# Mutating a minibinder against a bacterial cyclic nucleotide-binding domain-containing protein

The target is a bacterial cyclic nucleotide-binding domain-containing protein.

Target sequence: MKLSKNDIKKINIFNSLSDNICEEISNKIKLKECKPNNKLFSEGETGSSMILVFQGQIEISKNMAVKSSDGFLVTQKPIIRFETTDPPPDSDPITESTVKISKNSAFGIGEFSLVLDNAIRTANVYSTTNLVYGILKLSDFTDIVKKYPEIGGKIYFEVAKSAVQNLAIATQDISNLTQAFFYVLNR

Starting binder: MLEYFALFDEMSEEEQDEIMAEFYRRRYPGEEVTPEAVEAARNLADRIRQFFENGDVSALFVH

In silico complex, binder last:
Amino acid sequence: MKLSKNDIKKINIFNSLSDNICEEISNKIKLKECKPNNKLFSEGETGSSMILVFQGQIEISKNMAVKSSDGFLVTQKPIIRFETTDPPPDSDPITESTVKISKNSAFGIGEFSLVLDNAIRTANVYSTTNLVYGILKLSDFTDIVKKYPEIGGKIYFEVAKSAVQNLAIATQDISNLTQAFFYVLNR
Amino acid sequence: MLEYFALFDEMSEEEQDEIMAEFYRRRYPGEEVTPEAVEAARNLADRIRQFFENGDVSALFVH
Repeated sequence: MKLSKNDIKKINIFNSLSDNICEEISNKIKLKECKPNNKLFSEGETGSSMILVFQGQIEISKNMAVKSSDGFLVTQKPIIRFETTDPPPDSDPITESTVKISKNSAFGIGEFSLVLDNAIRTANVYSTTNLVYGILKLSDFTDIVKKYPEIGGKIYFEVAKSAVQNLAIATQDISNLTQAFFYVLNR
Repeated sequence: MLEYFALFDEMSEEEQDEIMAEFYRRRYPGEEVTPEAVEAARNLADRIRQFFENGDVSALFVH
């Protein structure tokens, strides 16, 4: 698989960029492959790059400390899976999902690292299939924005919109849980 | 919220599952409430609990 401007456009935050800018982005990215059960990054690490997944499925999980008789056990709780559709994974995932699977033509993870220097990774990310992916460094992205300042507004707005949507979902989840408690306890 | 979780911890598994089923229905209207859905609801509720207990805002980043 060779990376092209059309592959970059499959990723939501880049889909409105011109062909020549997408081509320049594609030139900054080396394609990589990995097998299932490969950790792309861990919760708590600092990140300075966005990962672009062009084929495969990943699982996002968070570490949770659970008390035991000998101290604390750290377990990983799955949160969500992401899966490409164009092309789809080349095999079934190594484990069945216990969480929802979000499907997109291609997708990015860690886009907050395009905005926030030394951003802390908020979750673990593992492949569940073979992956074809690439790494877009913050430094390379910053160089492109310096060359084409007009795209900064488009991209930073998309990242801000994503952050606001996540916040809205989180506040709705808190409200729905509060209402569920109230409804069941007061009927 | 923390008061609700204190009560929740003293409930039977059946009562807990009923709350989680109601939470799931509100979160995903129109979807069937299966045992997998109740488990997903428990996992999401645990992350909300972490937020209130520990101030861990990143626990809420999903979906």

All structures and binding effects described here are predicted by computation, not measured in a laboratory.

## 1. Y4L, I19V and V62L

Together, the binder mutations Y4L, I19V and V62L are predicted to leave binding about the same. In helix 1, leucine 4 keeps the tyrosine's contact with target F181 and trades L185 for F182. In helix 2, valine 19 still meets target A180, F181 and V184, while at the tail leucine 62 only grazes target I79, against which the valine rested. These swaps all preserve hydrophobic character, which may be why they are tolerated. The starting binder remains the best design so far.

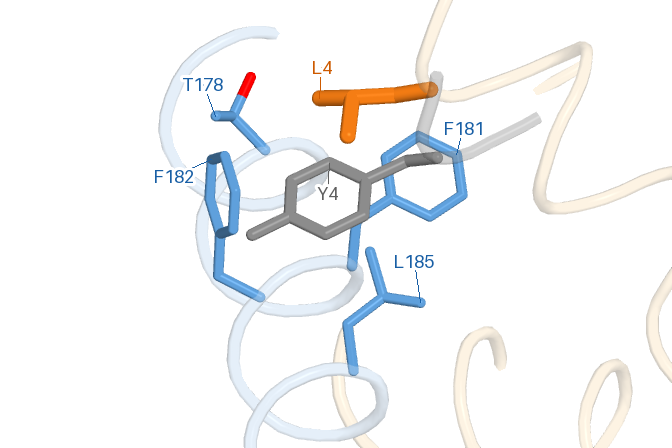
Y4L beside target T178, F181, F182 and L185, with the old side chain gray, the new one orange and target residues blue. Here and below, any dashes link polar atoms that lie close in one sampled model; the description keeps to bonds found in a majority of the models.

## 2. F23M, Q50L and F51I

The combination of F23M, Q50L and F51I is predicted to impair binding and is dropped. Methionine 23 keeps helix 2 against target N176 and L177, and leucine 50 in helix 3 gains packing with target K62 and M64. Isoleucine 51, however, hardly reaches target I174, which the phenylalanine covered. Losing that ring is a plausible cause, though the other mutations may contribute.

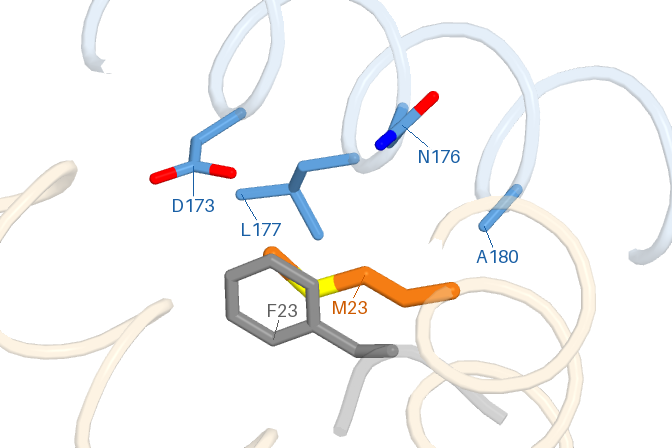
F23M with target D173, N176, L177 and A180.

## 3. E10R and F52Y

With E10R and F52Y, predicted binding is essentially unchanged, and neither is kept. Position 10 in helix 1 has no lasting contact with the target, whichever charge it carries. In helix 3, tyrosine 52 lies against target I174 as the phenylalanine did, so there appears to be room for the hydroxyl.

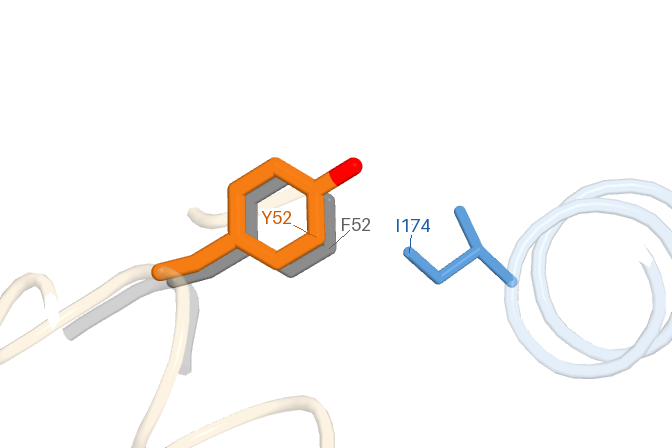
F52Y next to target I174.

## 4. Y24D and A59E

Introducing Y24D and A59E makes little difference to predicted binding. Neither residue at binder position 24 engages the target. Glutamate 59, in the tail, forms a salt bridge with target K62 but also approaches target E43, so attraction and repulsion may cancel. Helix 3 contacts shift too, with binder F51 leaving target I174. The starting sequence stays.

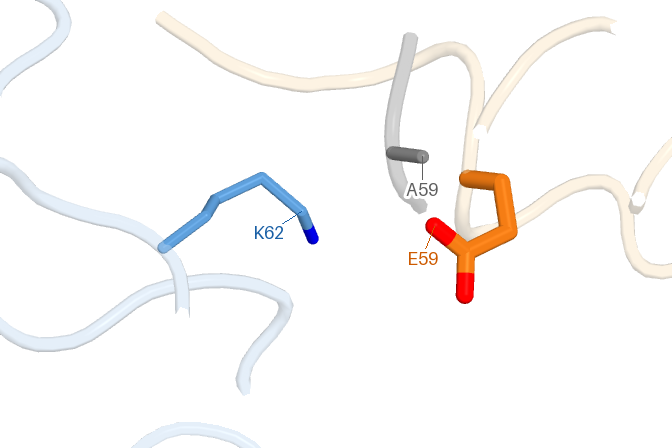
A59E next to target K62.

## 5. R27A and D46Q

R27A and D46Q are predicted to be roughly neutral and are not retained. Alanine 27 in helix 2 gives up the arginine's salt bridge with target D173, and glutamine 46 in helix 3 loses the aspartate's contact with target M64. Both interactions seem dispensable here, perhaps because pairing charges often gains little over leaving them in water.

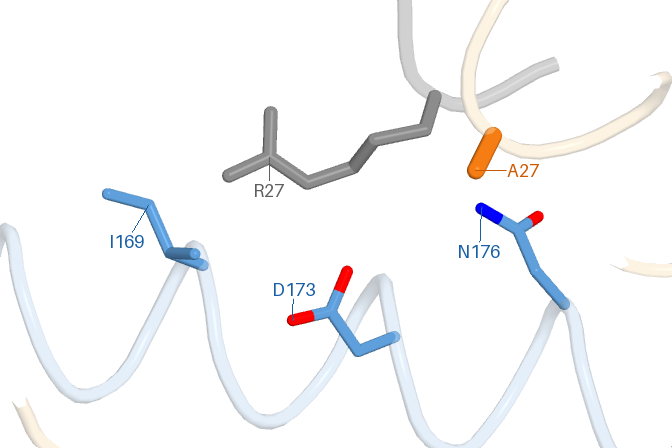
R27A with target I169, D173 and N176.

## 6. F8D and F52V

This design carries F8D and F52V and is predicted to impair binding severely, so it is discarded. Binder F8 in helix 1 had rested on target F181, and binder F52 on target I174. The variant cannot be placed reliably, leaving its contacts unknown. A charge beside a hydrophobic surface and a shortened side chain at 52 could each be responsible.

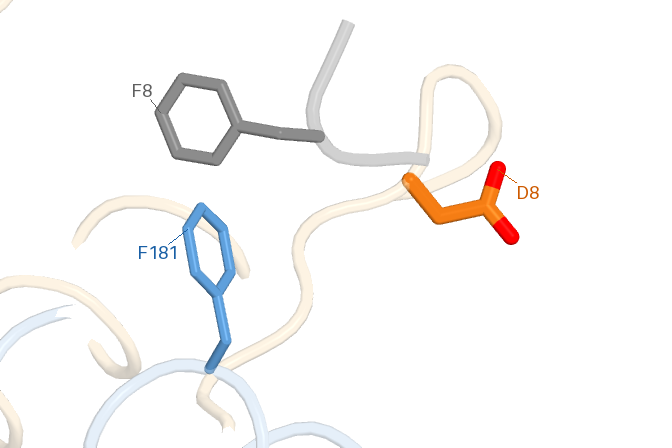
F8D near target F181, with the variant laid onto the earlier design's pose.

## 7. F8E, E18I and R27F

F8E, E18I and R27F are predicted to impair binding greatly, and none is kept. Again no trustworthy binding mode emerges. The mutations remove the ring that met target F181 and the charges that paired with target R187 and D173. An acid at binder position 8 is shared with design 6 and is the natural suspect, although it is never tested alone.

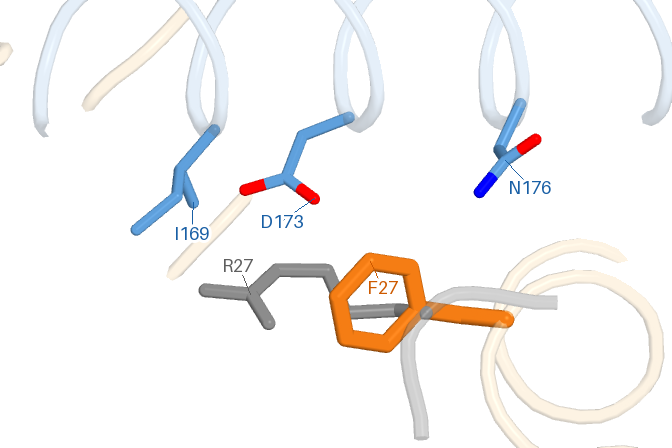
R27F with target I169, D173 and N176.

## 8. N43S and V62P

Predicted binding holds steady with N43S and V62P. Serine 43 in helix 3 loses only a glancing contact with target K77. Proline 62 loosens the tail's contact with target I79, while neighbouring binder H63 gains a backbone hydrogen bond to target T122, possibly in compensation. The best design so far is still the original.

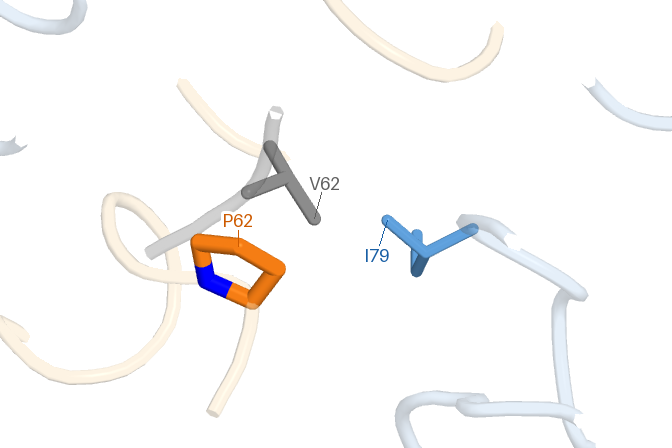
V62P next to target I79.

## 9. I19V and E31D

Pairing I19V with E31D has no appreciable predicted effect, and both are left behind. As in design 1, valine 19 reaches target A180, F181 and V184, suggesting that isoleucine's extra carbon is not essential. Binder position 31, in the loop after helix 2, makes no persistent target contact with either acid.

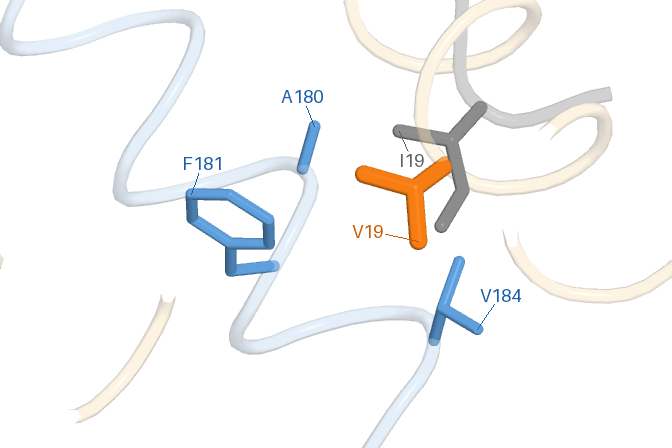
I19V with target A180, F181 and V184.

## 10. F8W and V62L

F8W and V62L are predicted neither to improve nor to impair binding, and are not adopted. Tryptophan 8 stays against target F181, leucine 62 meets target I79, and binder H63 picks up target F112. Tolerance of a larger ring supports the idea that position 8 needs a hydrophobic face, which the acids could not supply.

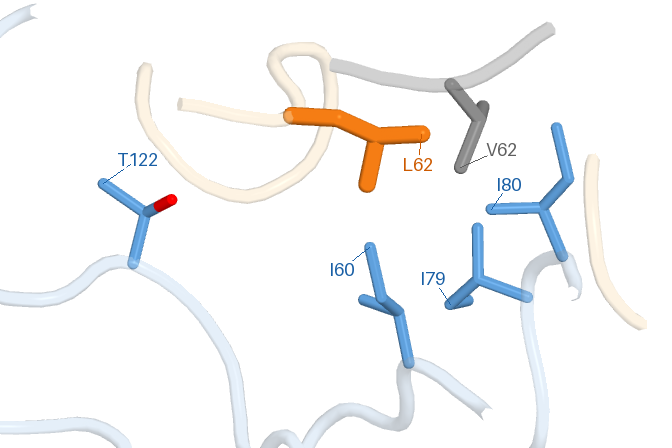
V62L with target I60, I79, I80 and T122, the old binder laid onto the new pose.

## 11. F5S, I19L and L60F

Making F5S, I19L and L60F is predicted to impair binding, so the original stands. Leucine 19 retains its partners, and phenylalanine 60 in the tail still touches target A170. Serine 5, by contrast, loses the phenylalanine's contacts with target L177 and F181, and binder M1 comes away from target L177, T178 and F181. The small polar residue probably loosens the binder's N-terminus.

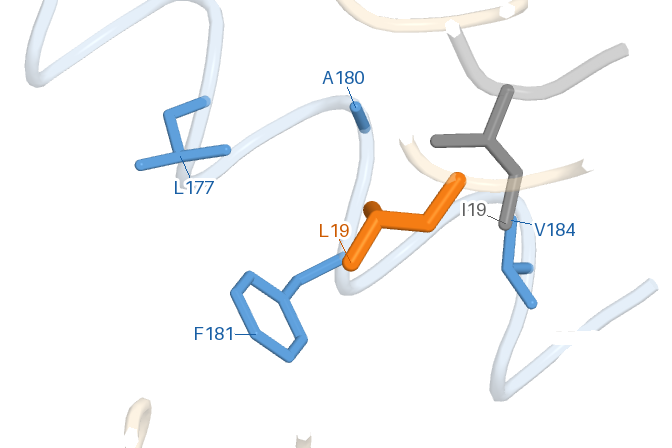
I19L with target L177, A180, F181 and V184.

## 12. F23L and H63I

F23L and H63I are predicted to improve binding, and this becomes the best design so far. Leucine 23 holds target N176 and L177 with less bulk than the ring. At the C-terminus, the histidine only brushed target I80, whereas isoleucine 63 settles against target F112. That hydrophobic contact is an attractive explanation, but an easier fit at 23 could also matter. The gain comes despite binder E22 and R26 losing target V184 and A180, respectively.

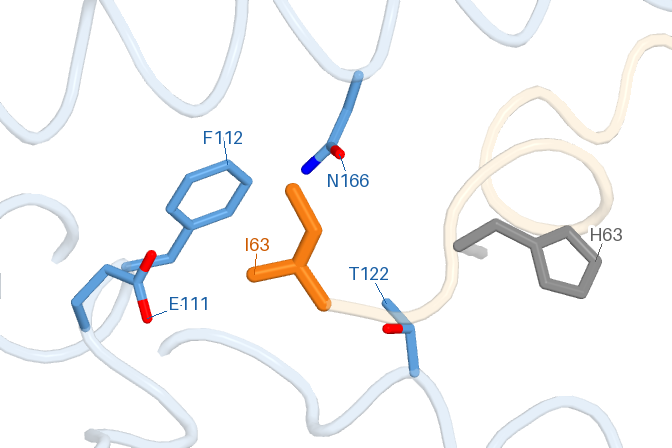
H63I with target E111, F112, T122 and N166, the old binder laid onto the new pose.

## 13. M1I, L7E and E22K

Added to design 12, M1I, L7E and E22K are predicted to impair binding and are rejected. The flexible methionine spanned target L177, T178 and F181, but branched isoleucine reaches only F181. Glutamate 7 brings a charge against target L185, and lysine 22 keeps target A180 and Y183 while reversing its charge. Reduced coverage at the N-terminus would echo design 11, though either charge change could also hurt.

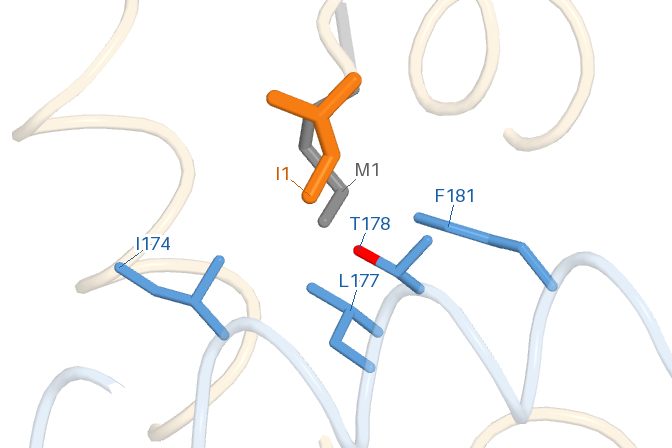
M1I with target I174, L177, T178 and F181.

## 14. A40V, Q50H and S58G

Also made on design 12, A40V, Q50H and S58G are predicted to improve binding, and all are carried forward. In helix 3, valine 40 just reaches target T98, and histidine 50 lies against target M64 as the glutamine did. Glycine 58 gives up the serine's packing with target T122 and a backbone hydrogen bond to target K62.

The clearer gains lie elsewhere: binder Y24 hydrogen-bonds to target K100, and binder N43 to the backbone of target P78. Glycine may free the tail and let the binder reseat, but the contacts single out no mutation.

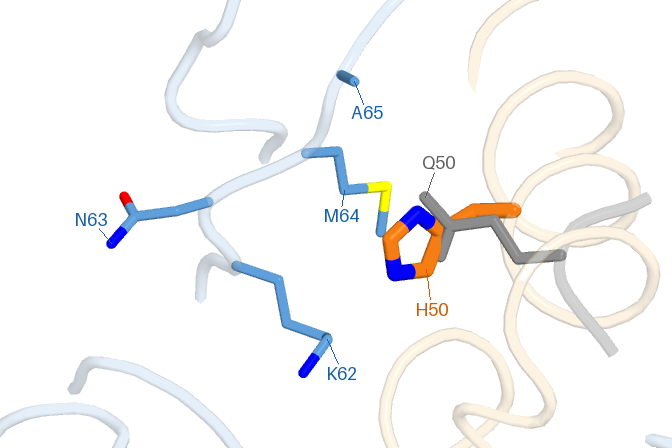
Q50H with target K62, N63, M64 and A65.

## 15. L23F and L44I

Relative to design 14, L23F and L44I are predicted to impair binding, and neither is kept. The restored phenylalanine adds target D173 to its contacts, and isoleucine 44 in helix 3 still touches that same aspartate. Meanwhile binder N43 loses its hydrogen bond to target P78, and binder I63 leaves target T122. Bulk at 23 or β-branching at 44 may shift the binder enough to disturb these interactions.

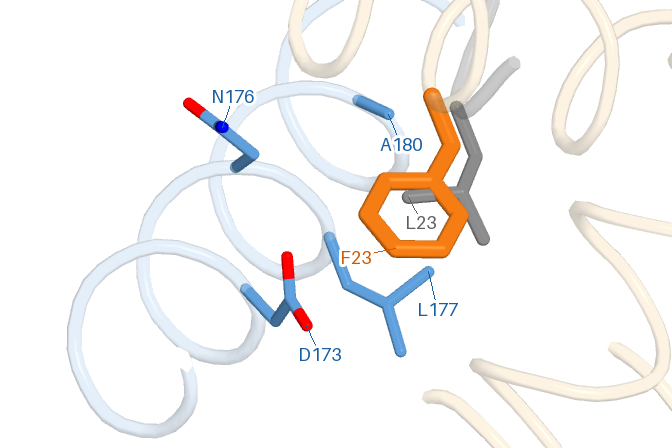
L23F with target D173, N176, L177 and A180.

## 16. Y4L, N43I and F52Y

Y4L, N43I and F52Y leave predicted binding level with design 14, which remains the best design so far. Leucine 4 again meets target F181 and F182, and tyrosine 52 keeps target I174. Isoleucine 43 cannot make the asparagine's hydrogen bond to target P78 but rests against that proline instead, so the bond looks replaceable.

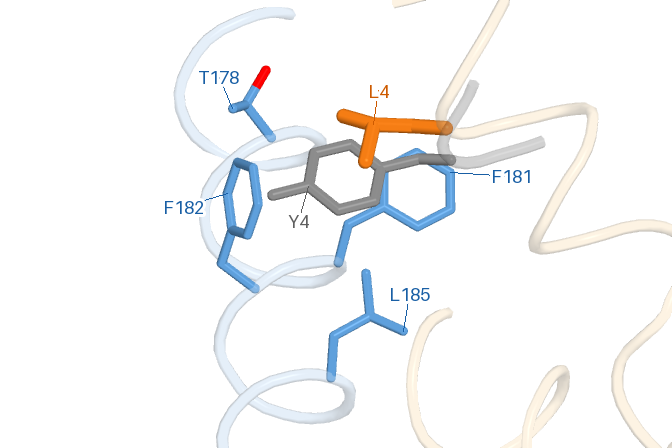
Y4L with target T178, F181, F182 and L185.

## 17. E18N and E31Y

Combining E18N with E31Y is predicted to impair binding. Asparagine 18 in helix 2 loses the salt bridge to target R187 and scarcely contacts target V184. Binder E31, unengaged in the starting design, pairs with target K100 in design 14. The tyrosine loses that bridge, and binder Y24 and Y28 also part from the lysine. Either missing acid, or both, could account for the result.

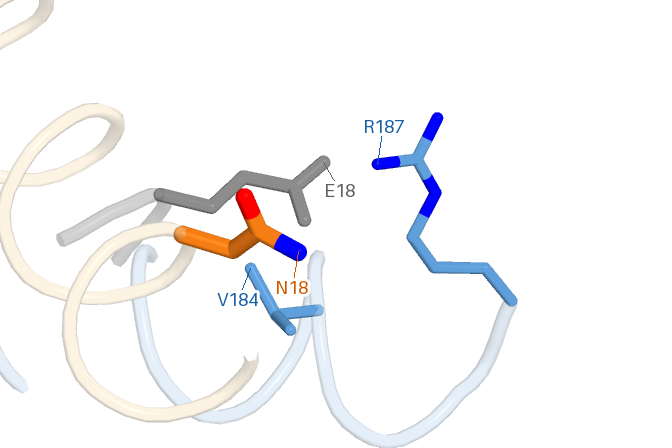
E18N with target V184 and R187.

## What this target wants from a binder

The best design overall is design 14, whose mutations F23L, A40V, Q50H, S58G and H63I are together predicted to improve binding greatly over the start, with a confidently modelled interface.

Final binder: MLEYFALFDEMSEEEQDEIMAELYRRRYPGEEVTPEAVEVARNLADRIRHFFENGDVGALFVI

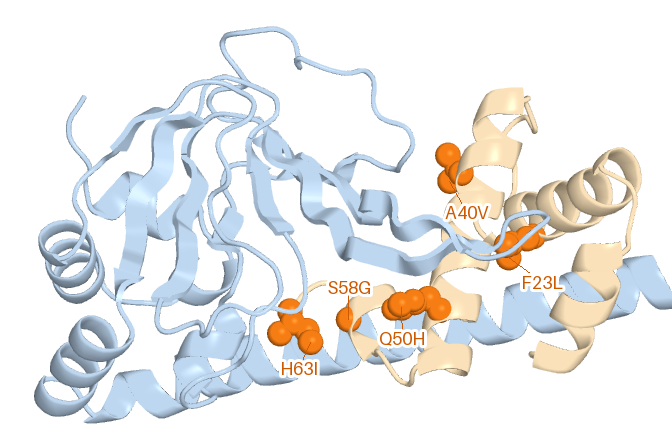
The final complex, with the target pale blue, the binder pale orange and side chains that differ from the start as orange spheres.

The predictions favor broad hydrophobic coverage of the target helix that bears I174, L177, F181, V184 and L185. Binder M1, F5 and F8 gather around target F181, where a long flexible chain at 1 and aromatic rings at 5 and 8 appear best suited. Binder I19, L23, I48, F51 and F52 extend this surface. Leucine is tolerated at 4, tryptophan at 8, valine at 19 and tyrosine at 52.

Around that core, the favored designs have leucine at 23 and a hydrophobic residue at 63 against target F112, with V40, H50 and G58 supported only as a set. Acids at binder positions 18 and 31 suit target R187 and K100, whereas the salt bridge to target D173 seems optional.

The predictions argue against an acid at 8, a small polar residue at 5, shorter branched side chains at 1 or 51, and removing the acids at 18 and 31 together. Each of these cautions is inferred from designs carrying several mutations.